# PncC and a nanobody: reading an interface one mutant at a time

The target is the bacterial nicotinamide-nucleotide amidohydrolase PncC.

Target sequence: MKSLVPKIADALLARRWTLATAESCTGGMIGAALTDLSGSSAWYLGGVIAYANSVKMKLLHVLEATLDAHGAVSPETARAMAQGIAQAVGADCAIAVTGIAGPTGGTPEKPVGLVYIATTTPTGINVQAYHFDGSRAAIRSTATRAACQQLLDHLHSPPATT

Starting nanobody, the first reference: QVQLQESGGGLVQAGGSLRLSCTVSGRLDDDDDLGWFRQAAGKGREFVAAMEWDGDVTYHTDSVKGRFTISKDSAKNTMYLQMNSLKPEDTAVYYCAHGRFVYRLSDPEEYKNWGQGTQVTVSS

Backbone model:
């Protein structure tokens, strides 16, 4: 995190882009890591901890149909959370995280350690599935690092269209 | 390149304690992950414990939880494994390992650098 966040800040500042976060299983850890860097108010707008589905719907405008069809832990919900927070606060970029940190709450189809991370920039949306292991604390910490790394990779990617 | 050296192994009676050390050459930061693995005779490497180097997060496999504690001394660039209440089934060669951005803490393939190993033998 200490090496990732300054690189994210540099990439955002170079483009005059802003960032917001929508967090479920990480419980605000991404926002905490981003704001640990002095001067983060220049590029970080804020976020929502959308732990309950009602918060995803009310504050992030995730559709009930999306949650019914795919569940809270899905690429569709992660994408909707990222789009929702960016729209709600007027950010250029977003990170959204939804997953199962455990030790309970997993199923054979969606096991403990399954986390979807969505990142959006003006160039597009990337959604990835991750399969972390370890304790609840380890899964949440690793998901936080992966989310920041995924955003940094997205910021360094060329535009998807000509 | 990161280089690792284990020490502190030996022979101990069941119920006893040992502390293993892993001294690391090179600079480590919060993107570096360290782990302890063990290999009993005729078996593959088994995960024991891991930690983020410059963070608060540790993880222990279930069979050692409550008995083993991973820790560090940042000033000495050294990771430790405190092993209490040792059992004969803890007998193995213990390895320290290093990787960057390890997503699967228990997966030995995610760790790029390894020590030479130190033998721990627990007699009944």

The structures and the binding outcomes alike are computed, by scoring interfaces that a model generated; nothing here was measured. Residues are numbered sequentially along each chain, not by an antibody scheme.

## 1. Position 59

Q: Tyr59, in the binder's CDR2, rests against the target's loop residue Gly134. What does the substitution tyrosine 59 to lysine do?

A: Predicted binding is far weaker, and the reference stays. The model finds no reliable placement for this mutant, so it offers no new contacts to read. A likely reason is that lysine swaps a flat aromatic ring for a flexible, charged chain.

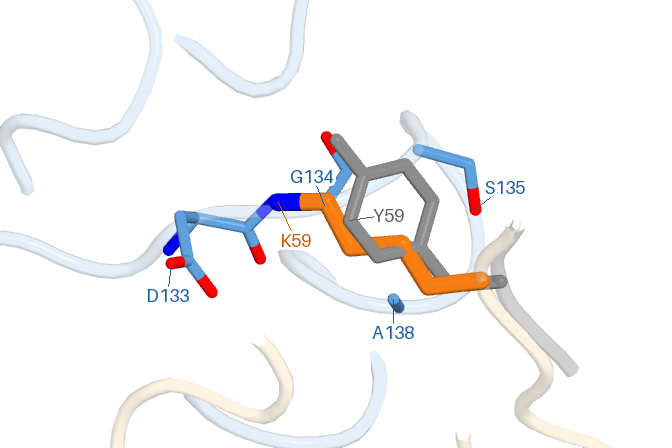
Binder substitution tyrosine 59 to lysine (old side chain gray, new one orange), laid onto the earlier pose near the target's Asp133, Gly134, Ser135 and Ala138 (blue). These views use one predicted model apiece and draw its polar contacts as dashes; the description keeps to bonds found in a majority of the models.

## 2. Positions 54, 101 and 106

Q: This mutant combines aspartate 54 to glutamate (CDR2) with phenylalanine 101 to tyrosine and serine 106 to threonine (both CDR3). Asp54 only grazes the target's Lys2, Phe101 sits against its Leu4, and Ser106 hydrogen-bonds to its Asp133 through both backbone and side chain. How does the trio fare?

A: It ranks far worse, so the reference is unchanged. With no dependable pose, the contacts cannot explain why three such mild changes cost so much, or which of them matters.

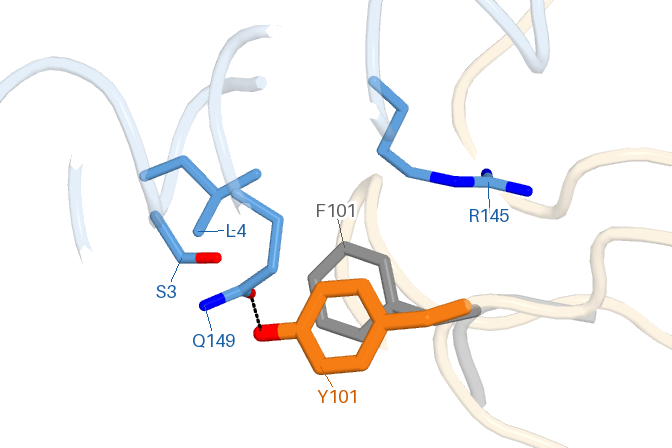
Binder substitution phenylalanine 101 to tyrosine, with the target's Ser3, Leu4, Arg145 and Gln149.

## 3. Positions 33 and 103

Q: In CDR1, Asp33 forms a salt bridge with the target's Arg145. In CDR3, Tyr103 nestles among the target's Tyr130, Phe132, Thr142 and Ala146. What follows from aspartate 33 to leucine plus tyrosine 103 to arginine?

A: The calculation strongly disfavors the pair, and the reference holds. No trustworthy interface emerges. One substitution removes a charge that suits Arg145 and the other puts a charge in a largely nonpolar spot; either could plausibly hurt, and this trial cannot separate them.

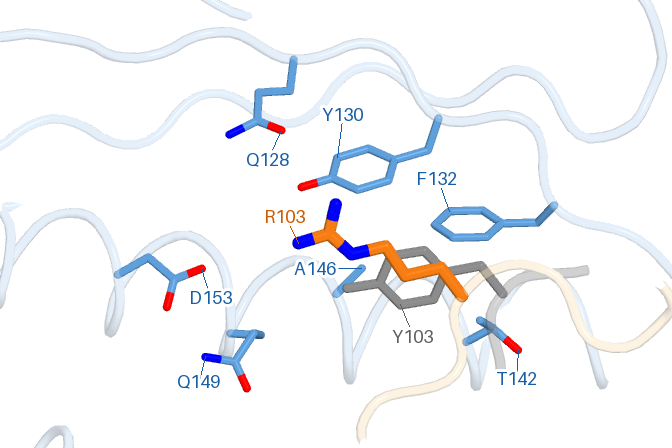
Binder substitution tyrosine 103 to arginine, near the target's Tyr130, Phe132, Thr142 and Ala146.

## 4. Position 103

Q: Here Tyr103 changes by itself, tyrosine 103 to glycine, giving up a side chain that touches the target's Tyr130, Phe132, Thr142 and Ala146. Can the rest of the interface manage without it?

A: Not according to the model: the mutant underperforms in silico by a wide margin, and the reference stays. The binding pose is no longer predicted with confidence. Because this is a single substitution, the loss belongs to position 103, probably because glycine has no side chain to fill the space.

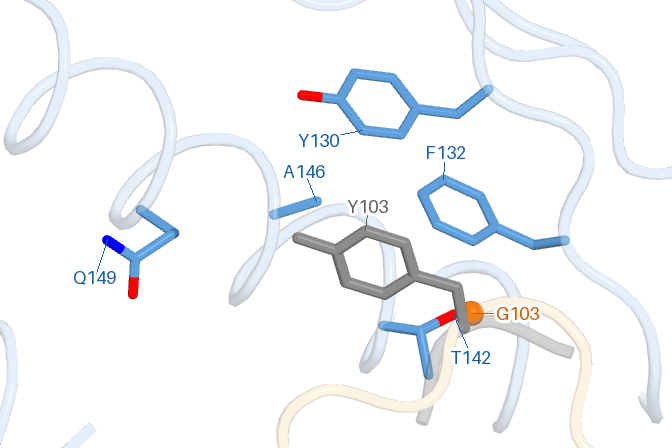
Binder substitution tyrosine 103 to glycine, with the target's Tyr130, Phe132, Thr142, Ala146 and Gln149.

## 5. Positions 101, 105 and 106

Q: Three CDR3 substitutions arrive together: phenylalanine 101 to arginine, leucine 105 to methionine and serine 106 to glycine. Phe101 touches the target's Leu4. Leu105 offers a backbone hydrogen bond to Asp133, and Ser106 bonds to that same aspartate through backbone and side chain. What is the combined effect?

A: Predicted binding is weaker, and the reference remains. The modelled pose is too uncertain to list new contacts. Glycine cannot supply serine's side-chain hydrogen bond, which may contribute, but the trio hides each member's share.

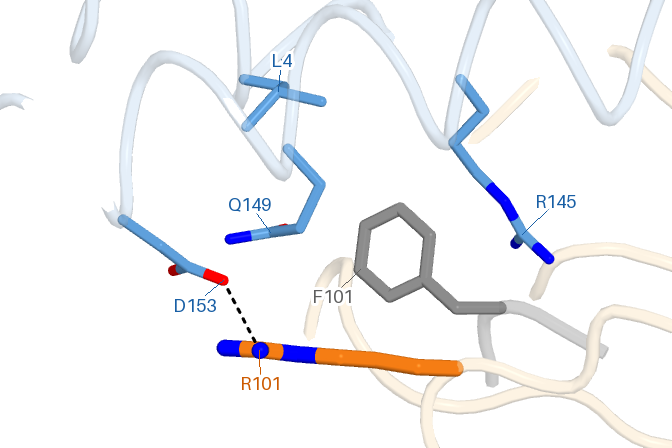
Binder substitution phenylalanine 101 to arginine, with the target's Leu4, Arg145, Gln149 and Asp153.

## 6. Positions 102 and 107

Q: Two CDR3 residues at the fringe of the contact change: valine 102 to leucine and aspartate 107 to arginine. Val102 lightly brushes the target's Thr142 and Arg145, while Asp107 has only slight contact with Asp133. Do they matter?

A: Together, they do: the mutant ranks far worse, leaving the reference in place. The model gives no firm pose. Such thin starting contacts do not explain so large a drop.

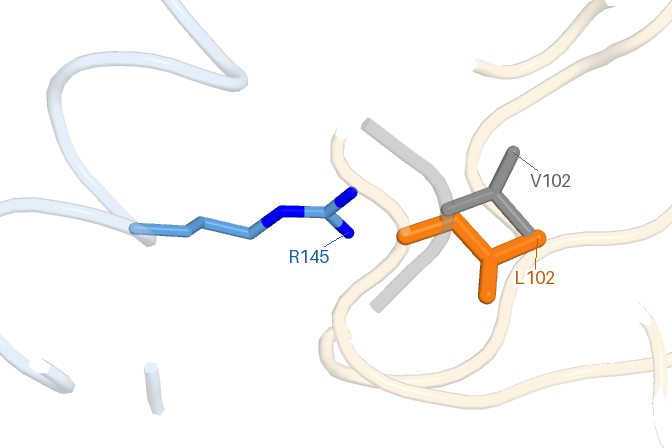
Binder substitution valine 102 to leucine, beside the target's Arg145.

## 7. Positions 57 and 59

Q: Val57 in CDR2 lies against the target's helix residues Ala137 and Ala138, and nearby Tyr59 covers Gly134. What happens with valine 57 to leucine and tyrosine 59 to lysine?

A: The pair is strongly disfavored by the calculation, so the reference does not move. Again no interface is predicted with confidence. Lysine 59 was already far worse alone, so it may account for much of this; the effect of leucine 57 stays unknown.

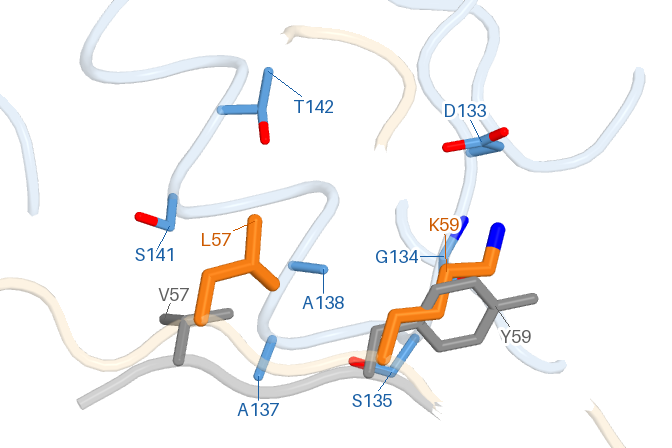
Binder substitutions valine 57 to leucine and tyrosine 59 to lysine, laid onto the earlier pose near the target's Gly134, Ala137 and Ala138.

## 8. Position 59

Q: Tyrosine 59 to phenylalanine keeps the ring over the target's Gly134 and removes only the hydroxyl. Does that small change register?

A: Hardly: predicted binding is about the same, and the reference is retained. Phe59 still rests against Gly134. The aromatic ring probably matters more here than the hydroxyl, which also fits the poor showing of lysine.

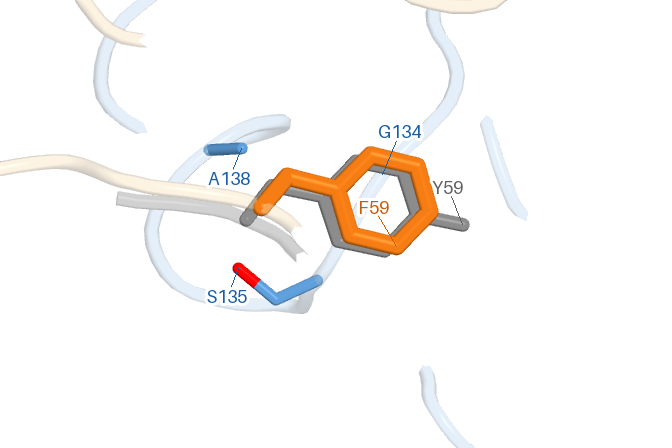
Binder substitution tyrosine 59 to phenylalanine, with the target's Gly134, Ser135 and Ala138.

## 9. Positions 31 and 32

Q: CDR1 carries a run of aspartates. Asp31 hydrogen-bonds through its side chain to the target's Met1 backbone and to Ser3, while Asp32 has no steady contact. What do aspartate 31 to threonine and aspartate 32 to proline change?

A: The mutant ranks better and becomes the reference, carrying both substitutions forward. Thr31 now touches the target's Leu4 and Arg145; Pro32 still has no steady contact. Nearby, Asp30 gives up its contacts with Met1 and Lys2 for a hydrogen bond to Ser3, Arg100 gains one to Gln149, and Phe101 reaches Ala146. Less repulsion among crowded aspartates may help, though the two substitutions are not separated.

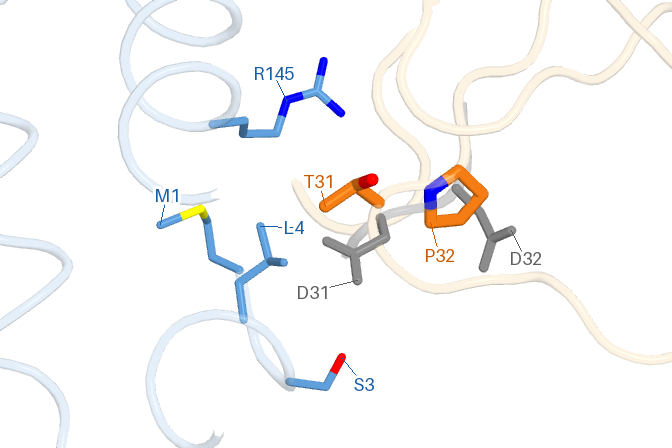
Binder substitutions aspartate 31 to threonine and aspartate 32 to proline, near the target's Met1, Ser3, Leu4 and Arg145.

## 10. Positions 30, 100 and 101

Q: The next mutant joins aspartate 30 to leucine (CDR1) with arginine 100 to lysine and phenylalanine 101 to isoleucine (CDR3). Asp30 and Arg100 hydrogen-bond to the target's Ser3 and Gln149 respectively; Phe101 lies against Arg145, Ala146 and Gln149. Where does this lead?

A: Predicted binding is far stronger, and all three substitutions enter the reference. Leu30 now contacts the target's Ser3, Leu4 and Lys7. Lys100 has only marginal contact with Gln149, and Ile101 keeps Arg145 and Gln149 but leaves Ala146. With gains and losses mixed, the contacts neither explain the size of the jump nor single out one substitution.

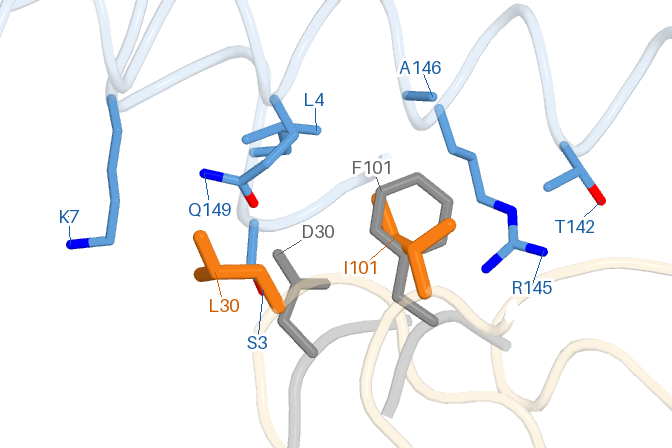
Binder substitutions aspartate 30 to leucine and phenylalanine 101 to isoleucine, with the target's Ser3, Leu4, Lys7, Arg145 and Gln149.

## 11. Position 52

Q: Glu52 in CDR2 forms a salt bridge with the target's Arg145, lies along it, and hydrogen-bonds to Ser141. What does glutamate 52 to serine do?

A: It ranks far worse, and the reference keeps its glutamate. Ser52 has only a faint contact with Arg145. Elsewhere, Leu30 loses Ser3 and Lys7, Thr31 loses Leu4, and Tyr103 gains Ala146. The likely cause is that serine is short and uncharged, so it cannot replace the salt bridge.

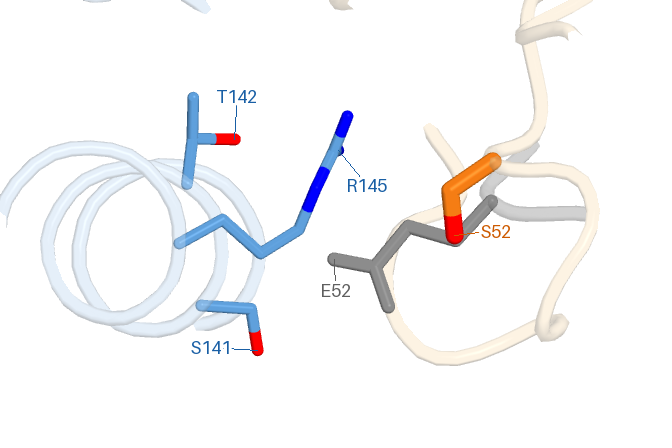
Binder substitution glutamate 52 to serine, with the target's Ser141, Thr142 and Arg145.

## 12. Position 30

Q: Leu30 in CDR1 touches the target's Ser3, Leu4 and Lys7, all on one helix. Leucine 30 to aspartate brings back the residue of the starting design, now in a changed setting. Is that a step back?

A: No: the mutant outperforms the reference in silico and replaces it. Asp30 hydrogen-bonds to the target's Ser3, stays in contact with it, and forms a salt bridge with Lys7, while the contact with Leu4 goes. A negative charge beside a lysine is the probable advantage.

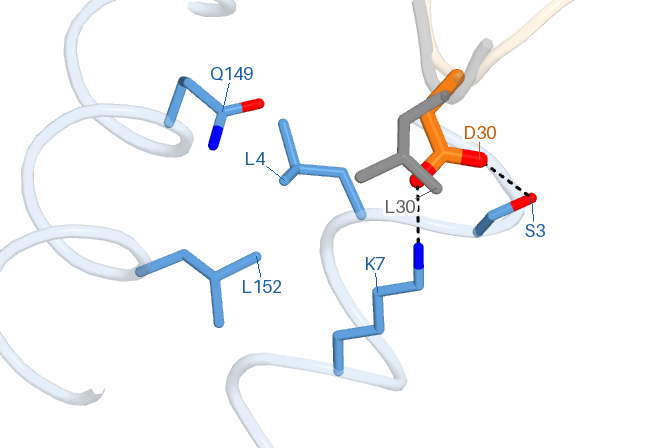
Binder substitution leucine 30 to aspartate, near the target's Ser3, Leu4 and Lys7.

## 13. Positions 59, 103 and 106

Q: This mutant combines tyrosine 59 to phenylalanine, tyrosine 103 to phenylalanine and serine 106 to aspartate. Tyr59 now touches the target's Gly134 and Ser135. Tyr103 contacts Tyr130 and Phe132 and shares a backbone-to-backbone hydrogen bond with Asp133, to which Ser106 bonds through backbone and side chain. What is the result?

A: The calculation strongly disfavors it, and the reference stands. No pose can be trusted. Aspartate 106 would place a negative charge near the target's Asp133, so repulsion is a reasonable suspicion, but the trio does not isolate it.

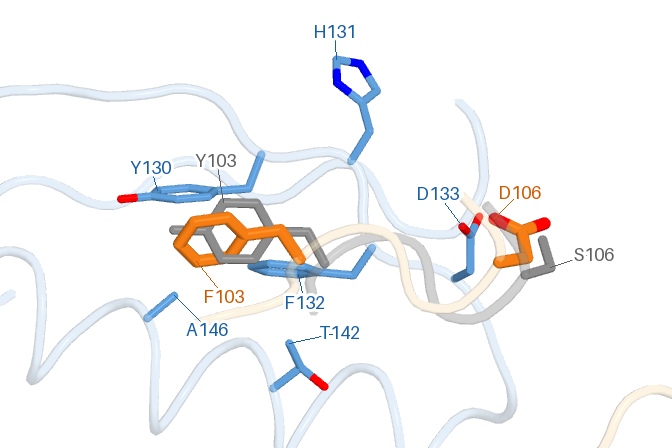
Binder substitutions tyrosine 103 to phenylalanine and serine 106 to aspartate, with the target's Tyr130, Phe132 and Asp133.

## 14. Positions 31, 101 and 103

Q: Threonine 31 to aspartate, isoleucine 101 to phenylalanine and tyrosine 103 to proline come together. Thr31 touches the target's Met1, Leu4 and Arg145, with a backbone hydrogen bond to the arginine. Ile101 meets Arg145 and Gln149; Tyr103 meets Tyr130 and Phe132 and bonds to Asp133, backbone to backbone. How does the mutant rank?

A: Far worse, so none of the three is kept. Asp31 actually gains a salt bridge with Arg145 and a hydrogen bond to Met1's backbone. Phe101 shifts to Thr142, Arg145 and Ala146. Pro103 keeps Phe132 and the backbone bond but loses Tyr130, and Tyr59 loses Ser135. Losing the aromatic ring at 103 is a plausible cause, not a proven one.

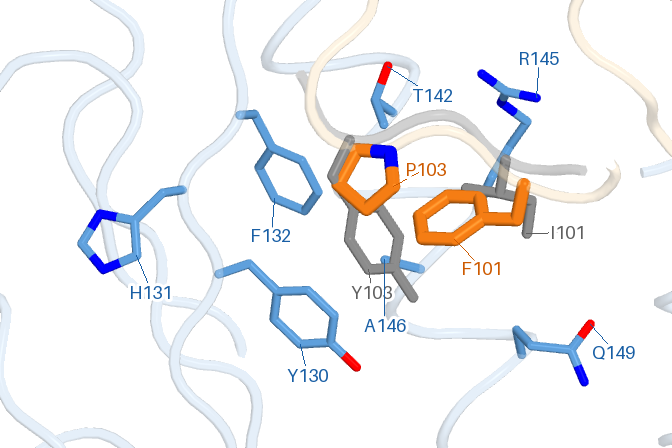
Binder substitutions tyrosine 103 to proline and isoleucine 101 to phenylalanine, with the target's Tyr130, Phe132, Arg145, Ala146 and Gln149.

## 15. Positions 104 and 105

Q: Arg104 has slight contact with the target's His131 and Asp133, and Leu105 makes a backbone hydrogen bond to Asp133. What do arginine 104 to asparagine and leucine 105 to phenylalanine do?

A: Predicted binding is far weaker, and the reference is kept. The model does not settle on a credible pose. The earlier contacts do not explain the loss, since the main one comes from the backbone rather than from either exchanged side chain.

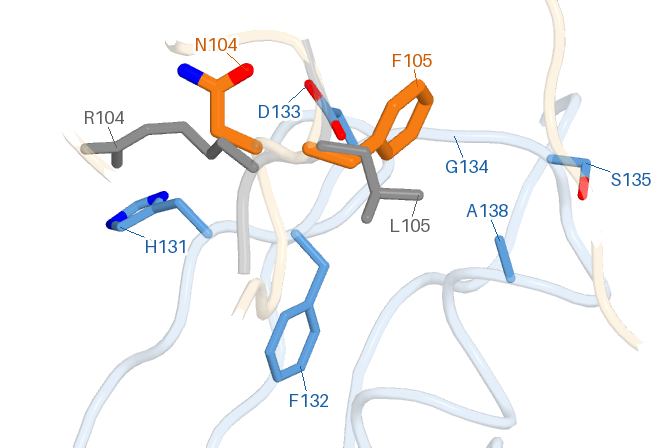
Binder substitutions leucine 105 to phenylalanine and arginine 104 to asparagine, laid onto the earlier pose near the target's His131, Phe132 and Asp133.

## 16. Positions 30 and 103

Q: Asp30 pairs with the target's Lys7 and hydrogen-bonds to Ser3; Tyr103 contacts Tyr130 and Phe132. What follows from aspartate 30 to asparagine with tyrosine 103 to arginine?

A: The mutant underperforms badly in silico, and the reference is unchanged. Its interface is not confidently modelled. Asparagine lacks the charge that suits Lys7, and arginine lacks the aromatic ring; both may contribute.

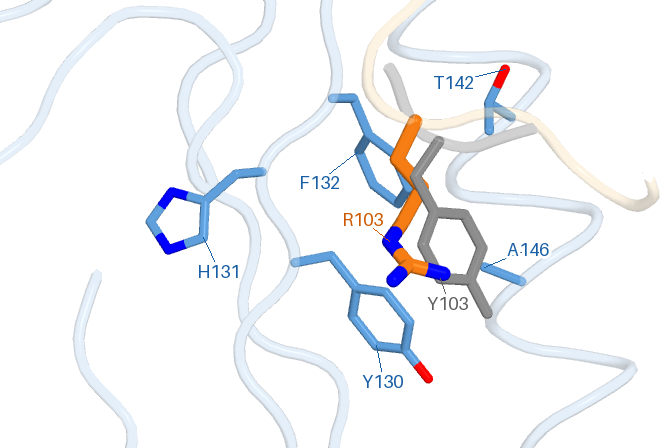
Binder substitution tyrosine 103 to arginine, laid onto the earlier pose near the target's Tyr130, Phe132, Thr142 and Ala146.

## 17. Positions 103 and 105

Q: Tyrosine 103 to alanine removes the ring that touches the target's Tyr130 and Phe132, while leucine 105 to tyrosine adds one at a position that holds Asp133 by its backbone. Can one ring stand in for the other?

A: The prediction says no: the pair ranks far worse, and the reference remains. No convincing pose appears. The missing ring at 103 is the likelier culprit, given the glycine result, but tyrosine 105 is untested alone.

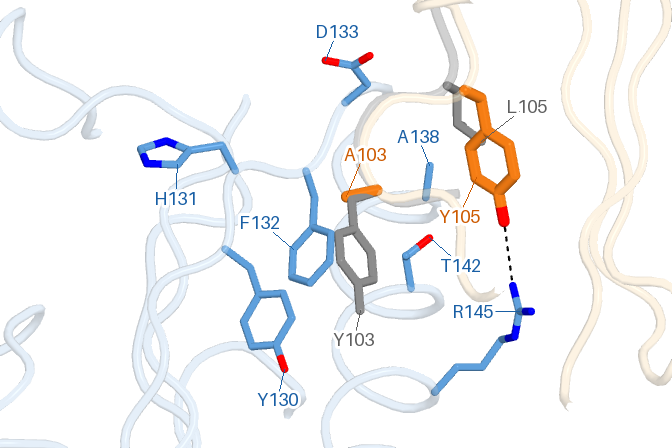
Binder substitutions tyrosine 103 to alanine and leucine 105 to tyrosine, with the target's Tyr130, Phe132 and Asp133.

## The overall best design

The best design is the mutant from trial 12, predicted to bind far more strongly than the start. It differs by threonine 31, proline 32, lysine 100 and isoleucine 101; position 30 is aspartate again.

Final sequence: QVQLQESGGGLVQAGGSLRLSCTVSGRLDDTPDLGWFRQAAGKGREFVAAMEWDGDVTYHTDSVKGRFTISKDSAKNTMYLQMNSLKPEDTAVYYCAHGKIVYRLSDPEEYKNWGQGTQVTVSS

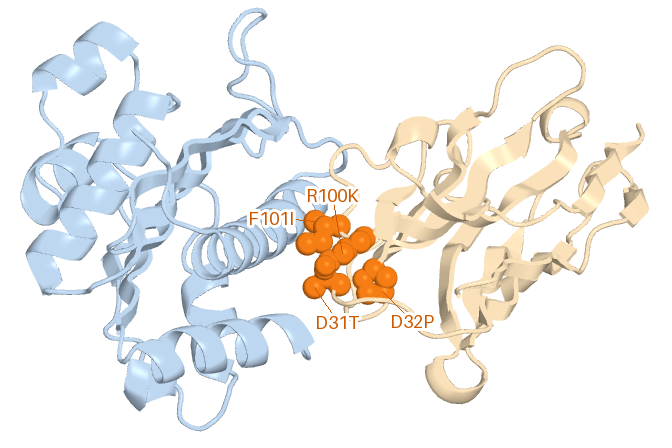
The whole final complex, target pale blue and binder pale orange, with the side chains that differ from the start as orange spheres.

## What this target wants from a binder

The predictions favor negative charge facing the target's basic residues. Glu52 opposite Arg145 has the clearest support, from a single substitution. Asp33 pairs with the same arginine, but was changed only alongside Tyr103. Asp30 suits Lys7 and is preferred to leucine in the later setting. More acid is not always better, though: threonine and proline at 31 and 32 improve on two aspartates as a pair.

Aromatic side chains are favored at two positions. Tyr103 sits by Tyr130 and Phe132; glycine alone is far worse there, and every other replacement tried fails in company. At 59 a ring over Gly134 seems to be enough, with or without its hydroxyl, whereas lysine is to be avoided.

Leu105 and Ser106 hold the target's Asp133, largely through their backbones. All changes there came in losing groups, so caution is sensible, especially about adding negative charge at 106. Lysine 100 and isoleucine 101 belong to the best design, but they arrived with another substitution, and their separate worth remains open.